The target was a T9SS type A sorting domain-containing protein from a Rhodothermaceae bacterium, possibly a single domain of it: MKIQFRLRSPTGSEETPENGKTDLLGNYPNPFTDATVISYQVGRPSHIVLEVFNTLGQSVRTLADHHHPAGKHTTILNADGLSTGTNSYRLTGDEIAKRTLQYLGK

The starting design was a minibinder of 63 residues: PSPRMRRAIIDGLRYVLKQAAENGEPVIVPIDEKYFSKEELRRVLEDIIREDGLDLEFEFLPN

Backbone model:
């Protein structure tokens, strides 16, 4: 299921950010123990692939692999099956971006 | 999902919604039904918005 959030009383706020480029915005919480929420920007409607890689560079999870409208998006990363320590995630769309995240372990 | 898993997801959602309210930027949040039922998620989101006094509204999008 997908939920869209927007200001209830938009006054002087940006409602259609066209200036944002496709990029990773980070994850919260970080470090994390059970789950974290990854945020990312899509600059224009495009097919997005979001992947998680372990410390050996192996792809261990695909979090998104479909068309996205422009705008800000989020997804949940469940820690199940991740290696303790530093993992990485990569967004591939009209741009490529990569970040690391810190999994403390269960 | 465990109580710890649900707490972690709610904490992440709260952070994202606070940012959206402060920046005024719309955000799309997909949630797998294995974490929350639709009815349960609606209550969680309403509680976050009310508890933190966020100036947000939301709608479920068609798939």
């Amino acid at each position: 299921m997908k939920i869209q959030f927007r200001l209830r009383s938009p006054t002087g706020s940006e409602e259609t950010p066209e200036n944002g480029k496709t990029d990773l915005l980070g994850n919260y919480p970080n470090p994390f123990t059970d789950a974290t929420v990854i945020s990312y920007q899509v600059g224009r409607p495009s097919h997005i692939v979001l992947e998680v890689f372990n410390t050996l560079g192996q792809s261990v999870r695909t979090l998104a692999d479909h068309h996205h409208p422009a705008g800000k998006h989020t997804t949940i990363l469940n820690a199940d099956g991740l290696s303790t320590g530093t993992n990485s995630y990569r967004l591939t769309g009209d741009e490529i971006a990569k970040r690391t995240l810190q999994y403390l372990g269960k | 999902p465990s109580p710890r898993m649900r707490r972690a997801i709610i904490d992440g959602l709260r952070y994202v919604l606070k940012q959206a309210a402060e920046n005024g930027e719309p955000v799309i949040v997909p949630i797998d039904e294995k974490y929350f039922s639709k009815e349960e998620l609606r209550r969680v989101l309403e509680d976050i918005i009310r508890e933190d006094g966020l100036d947000l509204e939301f709608e479920f999008l068609p798939n």

The site lay mostly on the target's strands. The target's opening stretch, M1 to R8, ran between the binder's two strands, pairing with them through backbone hydrogen bonds, while M1, I3, F5 and L7 met hydrophobic binder side chains. The binder's first strand also paired with target K72 and T74, and its first helix lay across target Y28, D34, A35, T74, I76 and N78.

All structures and outcomes here were computed and judged at the modelled interface, not measured. Each round made a substitution in the parent, meaning the best design up to that point, and compared the variant with it.

Round 1 built I9D from the starting design, and the variant was predicted to be a far weaker binder. I9, on the first helix, had rested against target I76, one branched hydrocarbon against another. With aspartate there, the complex could not be modelled reliably. The likely trouble was a charge that would have to shed water beside a hydrophobic partner with nothing to offer in return. The parent stayed.

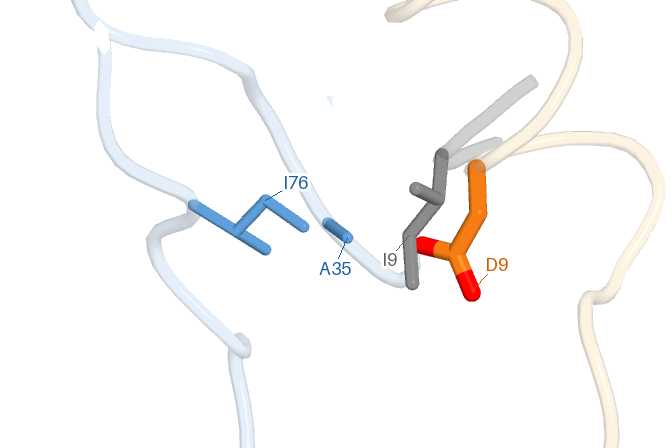
I9D laid onto the parent's pose near target A35 and I76, with the old side chain gray, the new one orange and target residues blue. Each close-up shows one of several predicted models, with close polar atoms joined by dashes; the text follows the consensus of the predictions, so the two can differ.

With Y15H, in round 2, predicted affinity was preserved. Y15, farther along the same helix, leaned on target Y28, and histidine did too. A smaller, more polar ring apparently served this contact about as well, but with nothing gained, tyrosine was kept.

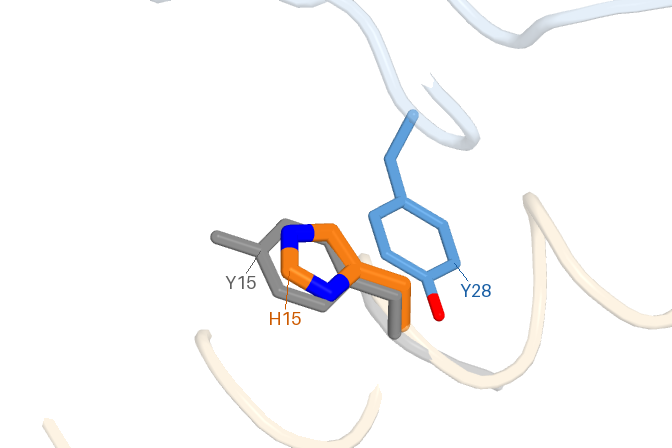
Y15H beside target Y28.

Round 3 tried G24K, and the predicted outcome against the parent was a wash. G24, in the loop after the first helix, only grazed target L7 and E14. Lysine laid its long side chain against L7, and elsewhere binder D55 gained a hydrogen bond to target S9. These additions brought no clear benefit, perhaps because they lay at the rim of the site, and the substitution was dropped.

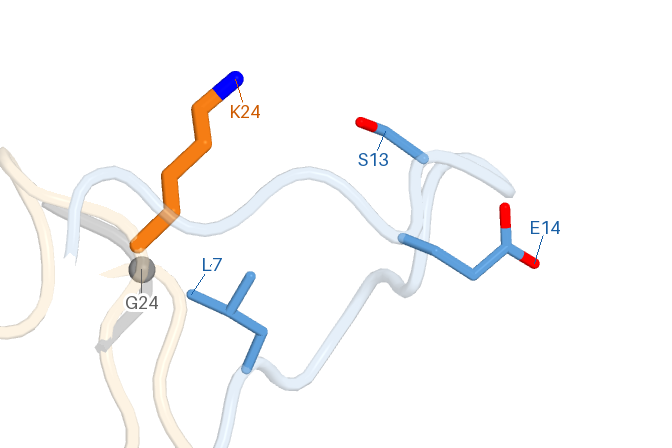
G24K with target L7, S13 and E14.

The V27M variant of round 4 came out neither stronger nor weaker in the prediction. V27, on the first strand, made a backbone hydrogen bond with target F5 and touched F5, K72 and H73. Methionine kept all of this except H73, while its binder neighbour I28 lost both its contact with H73 and its backbone bonds to target K72 and T74. The contacts did not explain why this cost so little. Valine stayed.

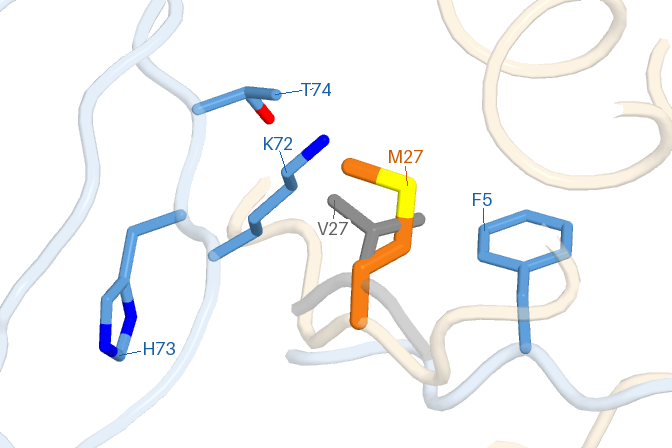
V27M among target F5, K72, H73 and T74.

Round 5 moved one residue along to I28T, and modelled affinity held steady. Isoleucine had touched target K2, Q4 and H73 and made the backbone bonds to K72 and T74. The smaller threonine retained only the K2 contact. Threonine is also branched near the backbone and suits a strand, which may have helped. Taken with the previous round, this suggested that the pairing at position 28 could loosen without much penalty. The parent was unchanged.

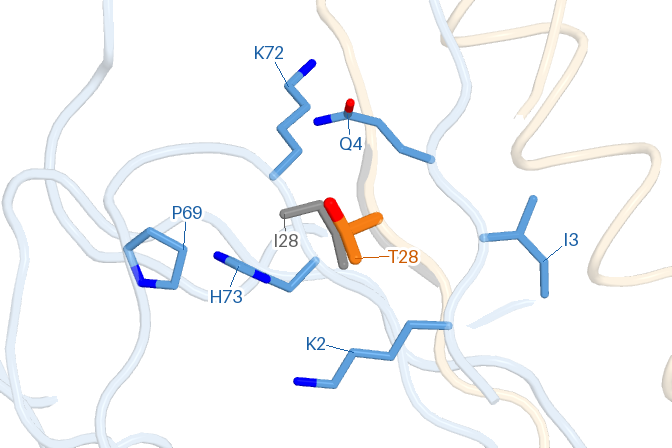
I28T with target K2, I3, Q4, P69, K72 and H73.

For A21L, in round 6, the computed result was a loss. A21, late in the first helix, scarcely reached target L7, whereas leucine sat against it. Binder L56 also picked up target R6, and binder I28 lost target H73. A new hydrophobic contact would usually look attractive, so the contacts alone did not account for the result. The extra bulk may have nudged the surrounding structure out of its fit. Alanine was retained.

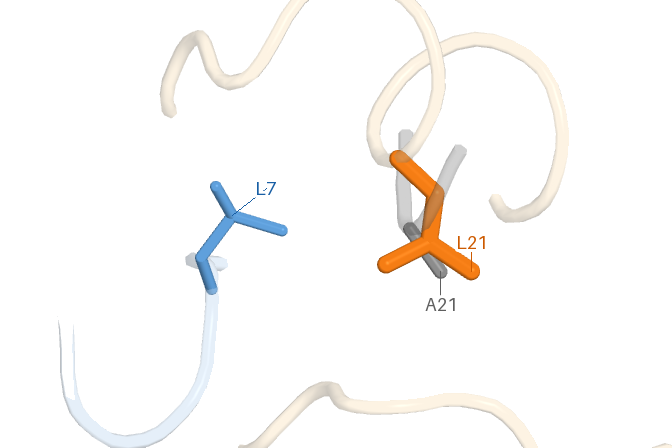
A21L next to target L7.

Round 7 made V16L, which was predicted to be the weaker binder. V16, on the first helix, touched target T74, and leucine found no partner beyond that same threonine. Elsewhere, binder I9 gained target A35 and binder I28 again lost target H73, although that contact had also disappeared in harmless variants. Leucine seemed to add bulk beside a polar residue without earning a new interaction of its own. It was not carried forward.

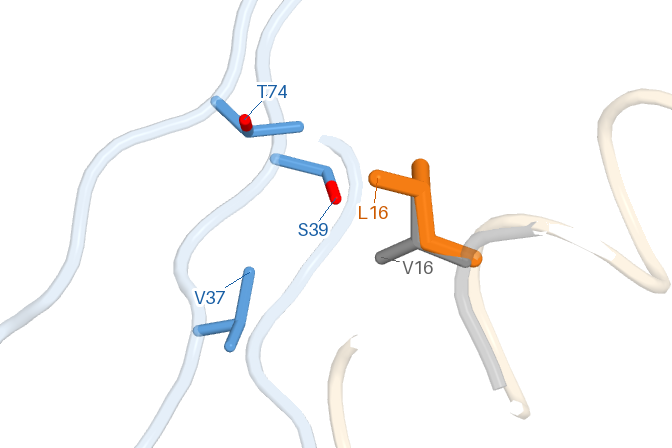
V16L with target V37, S39 and T74.

When round 8 introduced E57Q, expected affinity stayed level. E57, on the second strand, paired with the backbone of target R6, lay against R6 and R8, and formed a salt bridge with R6. Glutamine kept the pairing and both contacts, trading the salt bridge for a hydrogen bond to the backbone of target L7. Either the new bond compensated or the charge pair was worth little, as is common for salt bridges open to water. Glutamate remained.

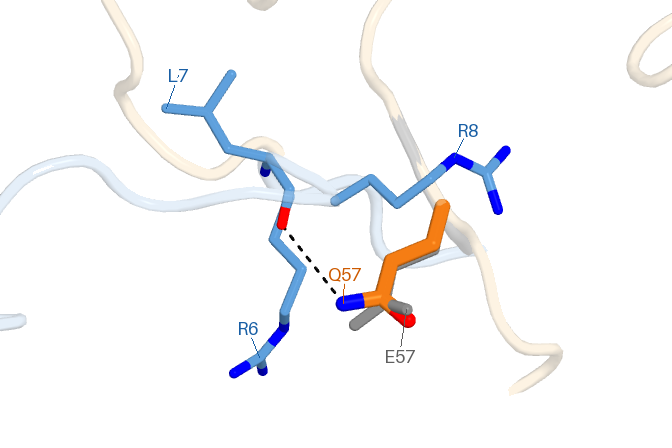
E57Q alongside target R6, L7 and R8.

The predicted outcome of round 9, L17R, was a loss relative to the parent. L17 reached from the first helix to target F5, a ring also surrounded by binder V27, V29, L45 and F58. The arginine variant gave no trustworthy model of the complex, so its contacts were unknown. A long, charged side chain was probably a poor fit for this hydrophobic cluster, and leucine was kept.

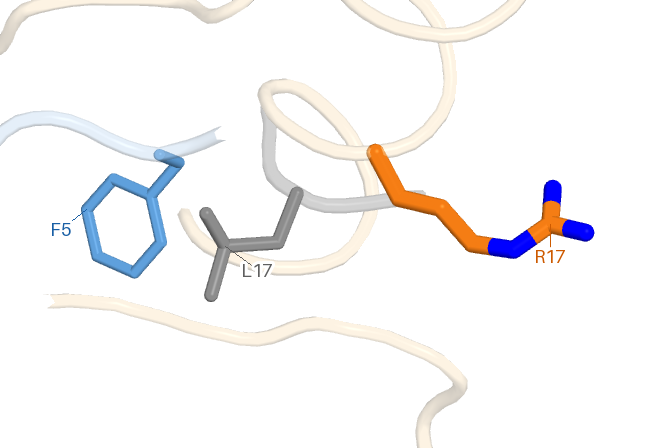
L17R laid onto the parent's pose beside target F5.

Round 10 built A8V, and the variant was computed to bind far more weakly. A8, on the first helix, sat against target A35, and contact between two alanines implies a very close approach. With valine, the binder's placement became uncertain. Its two extra methyl groups may have been enough to hold the helix off the target, and valine is also less comfortable in a helix than alanine. The parent stood.

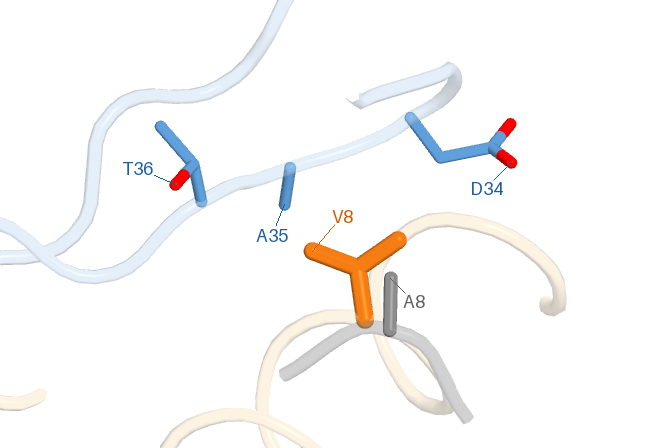
A8V laid onto the parent's pose near target D34, A35 and T36.

With I9W, in round 11, predicted affinity fell steeply. Isoleucine's contact with target I76 gave way, as it had with aspartate, to a complex that could not be placed with confidence. Tryptophan is largely hydrophobic, so greasiness alone was evidently not enough. The two results together suggested a need for a nonpolar side chain of about isoleucine's size and shape, and I9 stayed.

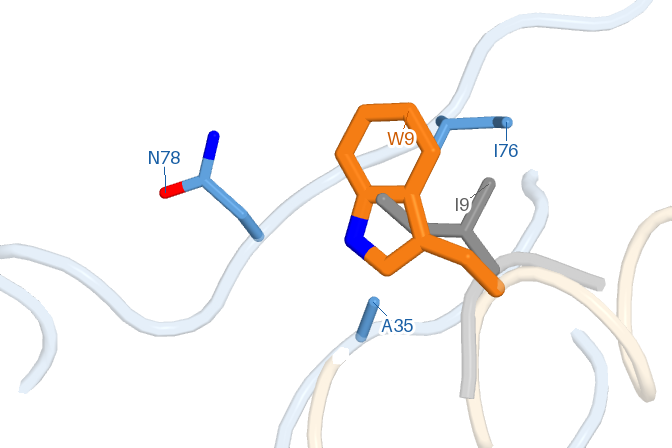
I9W with target A35, I76 and N78.

Round 12 tested A8I, and the modelled outcome was a large loss. Where alanine had fitted against target A35, isoleucine left no dependable bound arrangement to inspect. This echoed valine and supported a tight spot with little room beyond a methyl group. Both replacements branch near the backbone, however, so crowding could not be separated from harm to the helix. Alanine was kept.

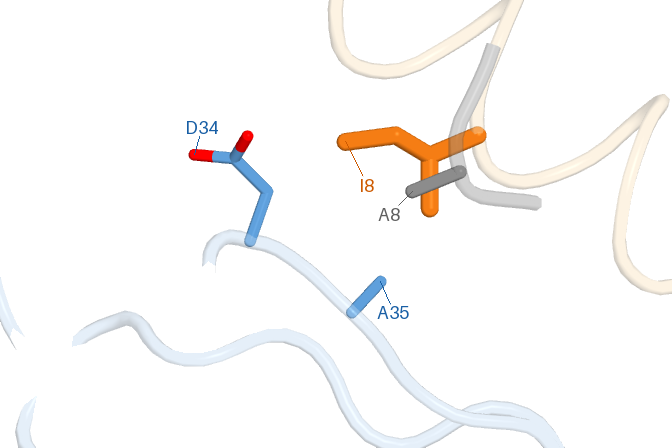
A8I beside target D34 and A35.

The E59L variant of round 13 was predicted to bind about as well as the parent. E59, on the second strand, made a backbone bond with target Q4 and a salt bridge with target R6. Leucine kept the first and gave up the second, while binder D55 gained a hydrogen bond to target S9 and binder L56 came against R6. Once again a salt bridge to this arginine looked dispensable. The parent did not change.

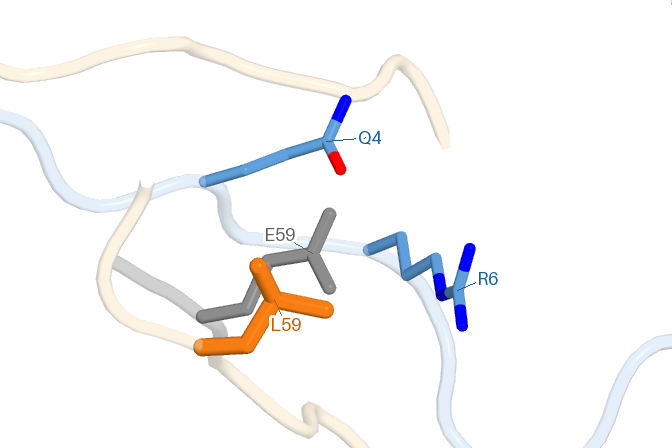
E59L with target Q4 and R6.

Round 14 made P26G, and predicted affinity climbed. P26, in the loop leading into the first strand, had rested on target R6, whereas glycine only brushed target Q4, F5, R6 and K72. Binder E25 now reached K72, and binder E57 lost its salt bridge to R6. Since glycine has no side chain to contribute, the benefit plausibly came from the backbone: without proline's rigid ring, the loop may have settled more comfortably against the target. P26G became the parent.

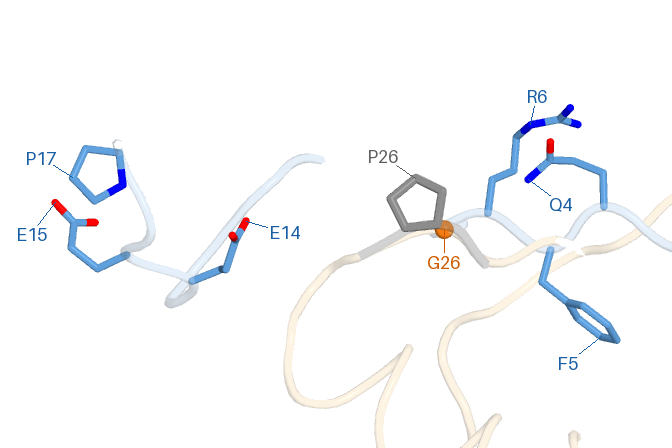
P26G with target Q4, F5, R6, E14, E15 and P17.

For V16Q, added to the P26G parent in round 15, the computed outcome was a gain. Valine had touched only target T74. Glutamine kept that contact, extended to target V37 and S39, and formed a hydrogen bond to the backbone of V37. Elsewhere, binder L56 gained target F5 and binder M5 lost target D34. The contrast with leucine, though tested on an earlier parent, suggested that extra length paid off here when it ended in a polar group able to bond with the target's backbone. V16Q was carried forward.

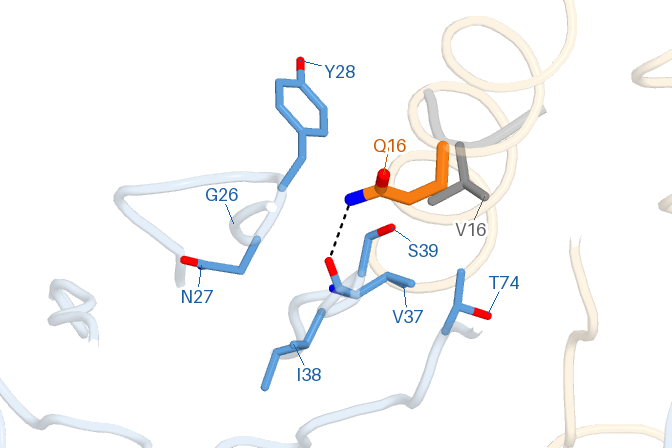
V16Q with target G26, N27, Y28, V37, I38, S39 and T74.

Round 16 built P30H on the P26G+V16Q parent, and the variant was predicted to be a far stronger binder. P30, on the first strand, had made only glancing contact with target M1, K2 and T74. Histidine lay against target K2, H68 and H73, hydrogen-bonded to H73 and made a backbone bond with T74. Its binder neighbours also drew in, I28 against target Q4 and V29 against target I3. Proline lacks the backbone NH that strands use for pairing, so replacing it probably repaired a gap while also supplying a ring suited to the target's histidines. This round could not separate those two effects. P30H was kept.

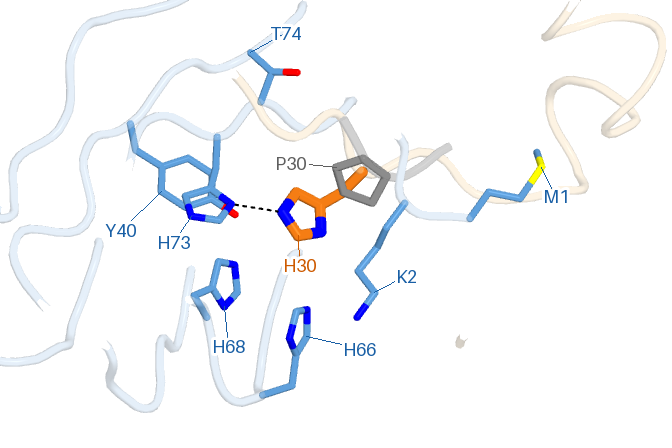
P30H with target M1, K2, Y40, H66, H68, H73 and T74.

The best design overall was therefore V16Q+P26G+P30H, with a confidently modelled interface and far stronger predicted binding than the start: PSPRMRRAIIDGLRYQLKQAAENGEGVIVHIDEKYFSKEELRRVLEDIIREDGLDLEFEFLPN

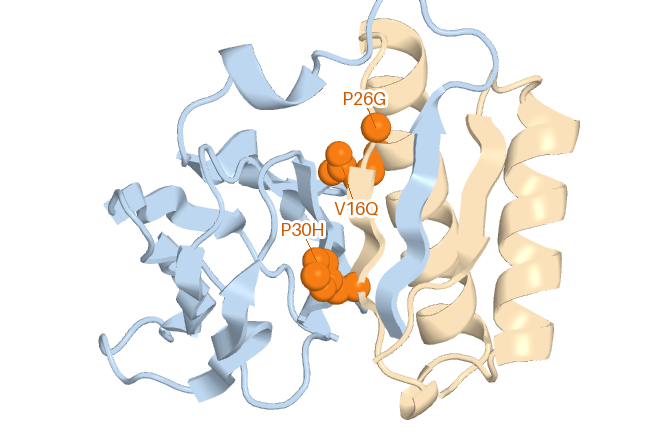
The final complex, with the target pale blue, the binder pale orange and the side chains that differ from the start as orange spheres.

For this target, the predictions favored a binder that paired with both edges of the opening strand, through V27, V29 and I31 on one side and D55, E57, E59 and L61 on the other. Hydrophobic binder residues, including L17, L41, L45, F58 and F60, covered target M1, I3 and F5, although of these five only L17 was tested. On the first helix, the preferences were a tiny alanine at 8 against target A35, a medium-sized nonpolar residue at 9 against target I76, and a long polar glutamine at 16 reaching the backbone of target V37. Around the first strand, they were a flexible glycine at 26 and a histidine at 30 that could engage both target H73 and the backbone of T74.

The predictions argued against charge at binder positions 9 and 17, larger branched side chains at 8, tryptophan at 9, leucine at 16 or 21, and proline at 26 or 30. Positions 15, 24, 27, 28, 57 and 59 each tolerated the one substitution tried, and neither salt bridge to target R6 survived in the final model. What the predictions rewarded was a snug hydrophobic fit and well-placed hydrogen bonds, especially to the target's backbone.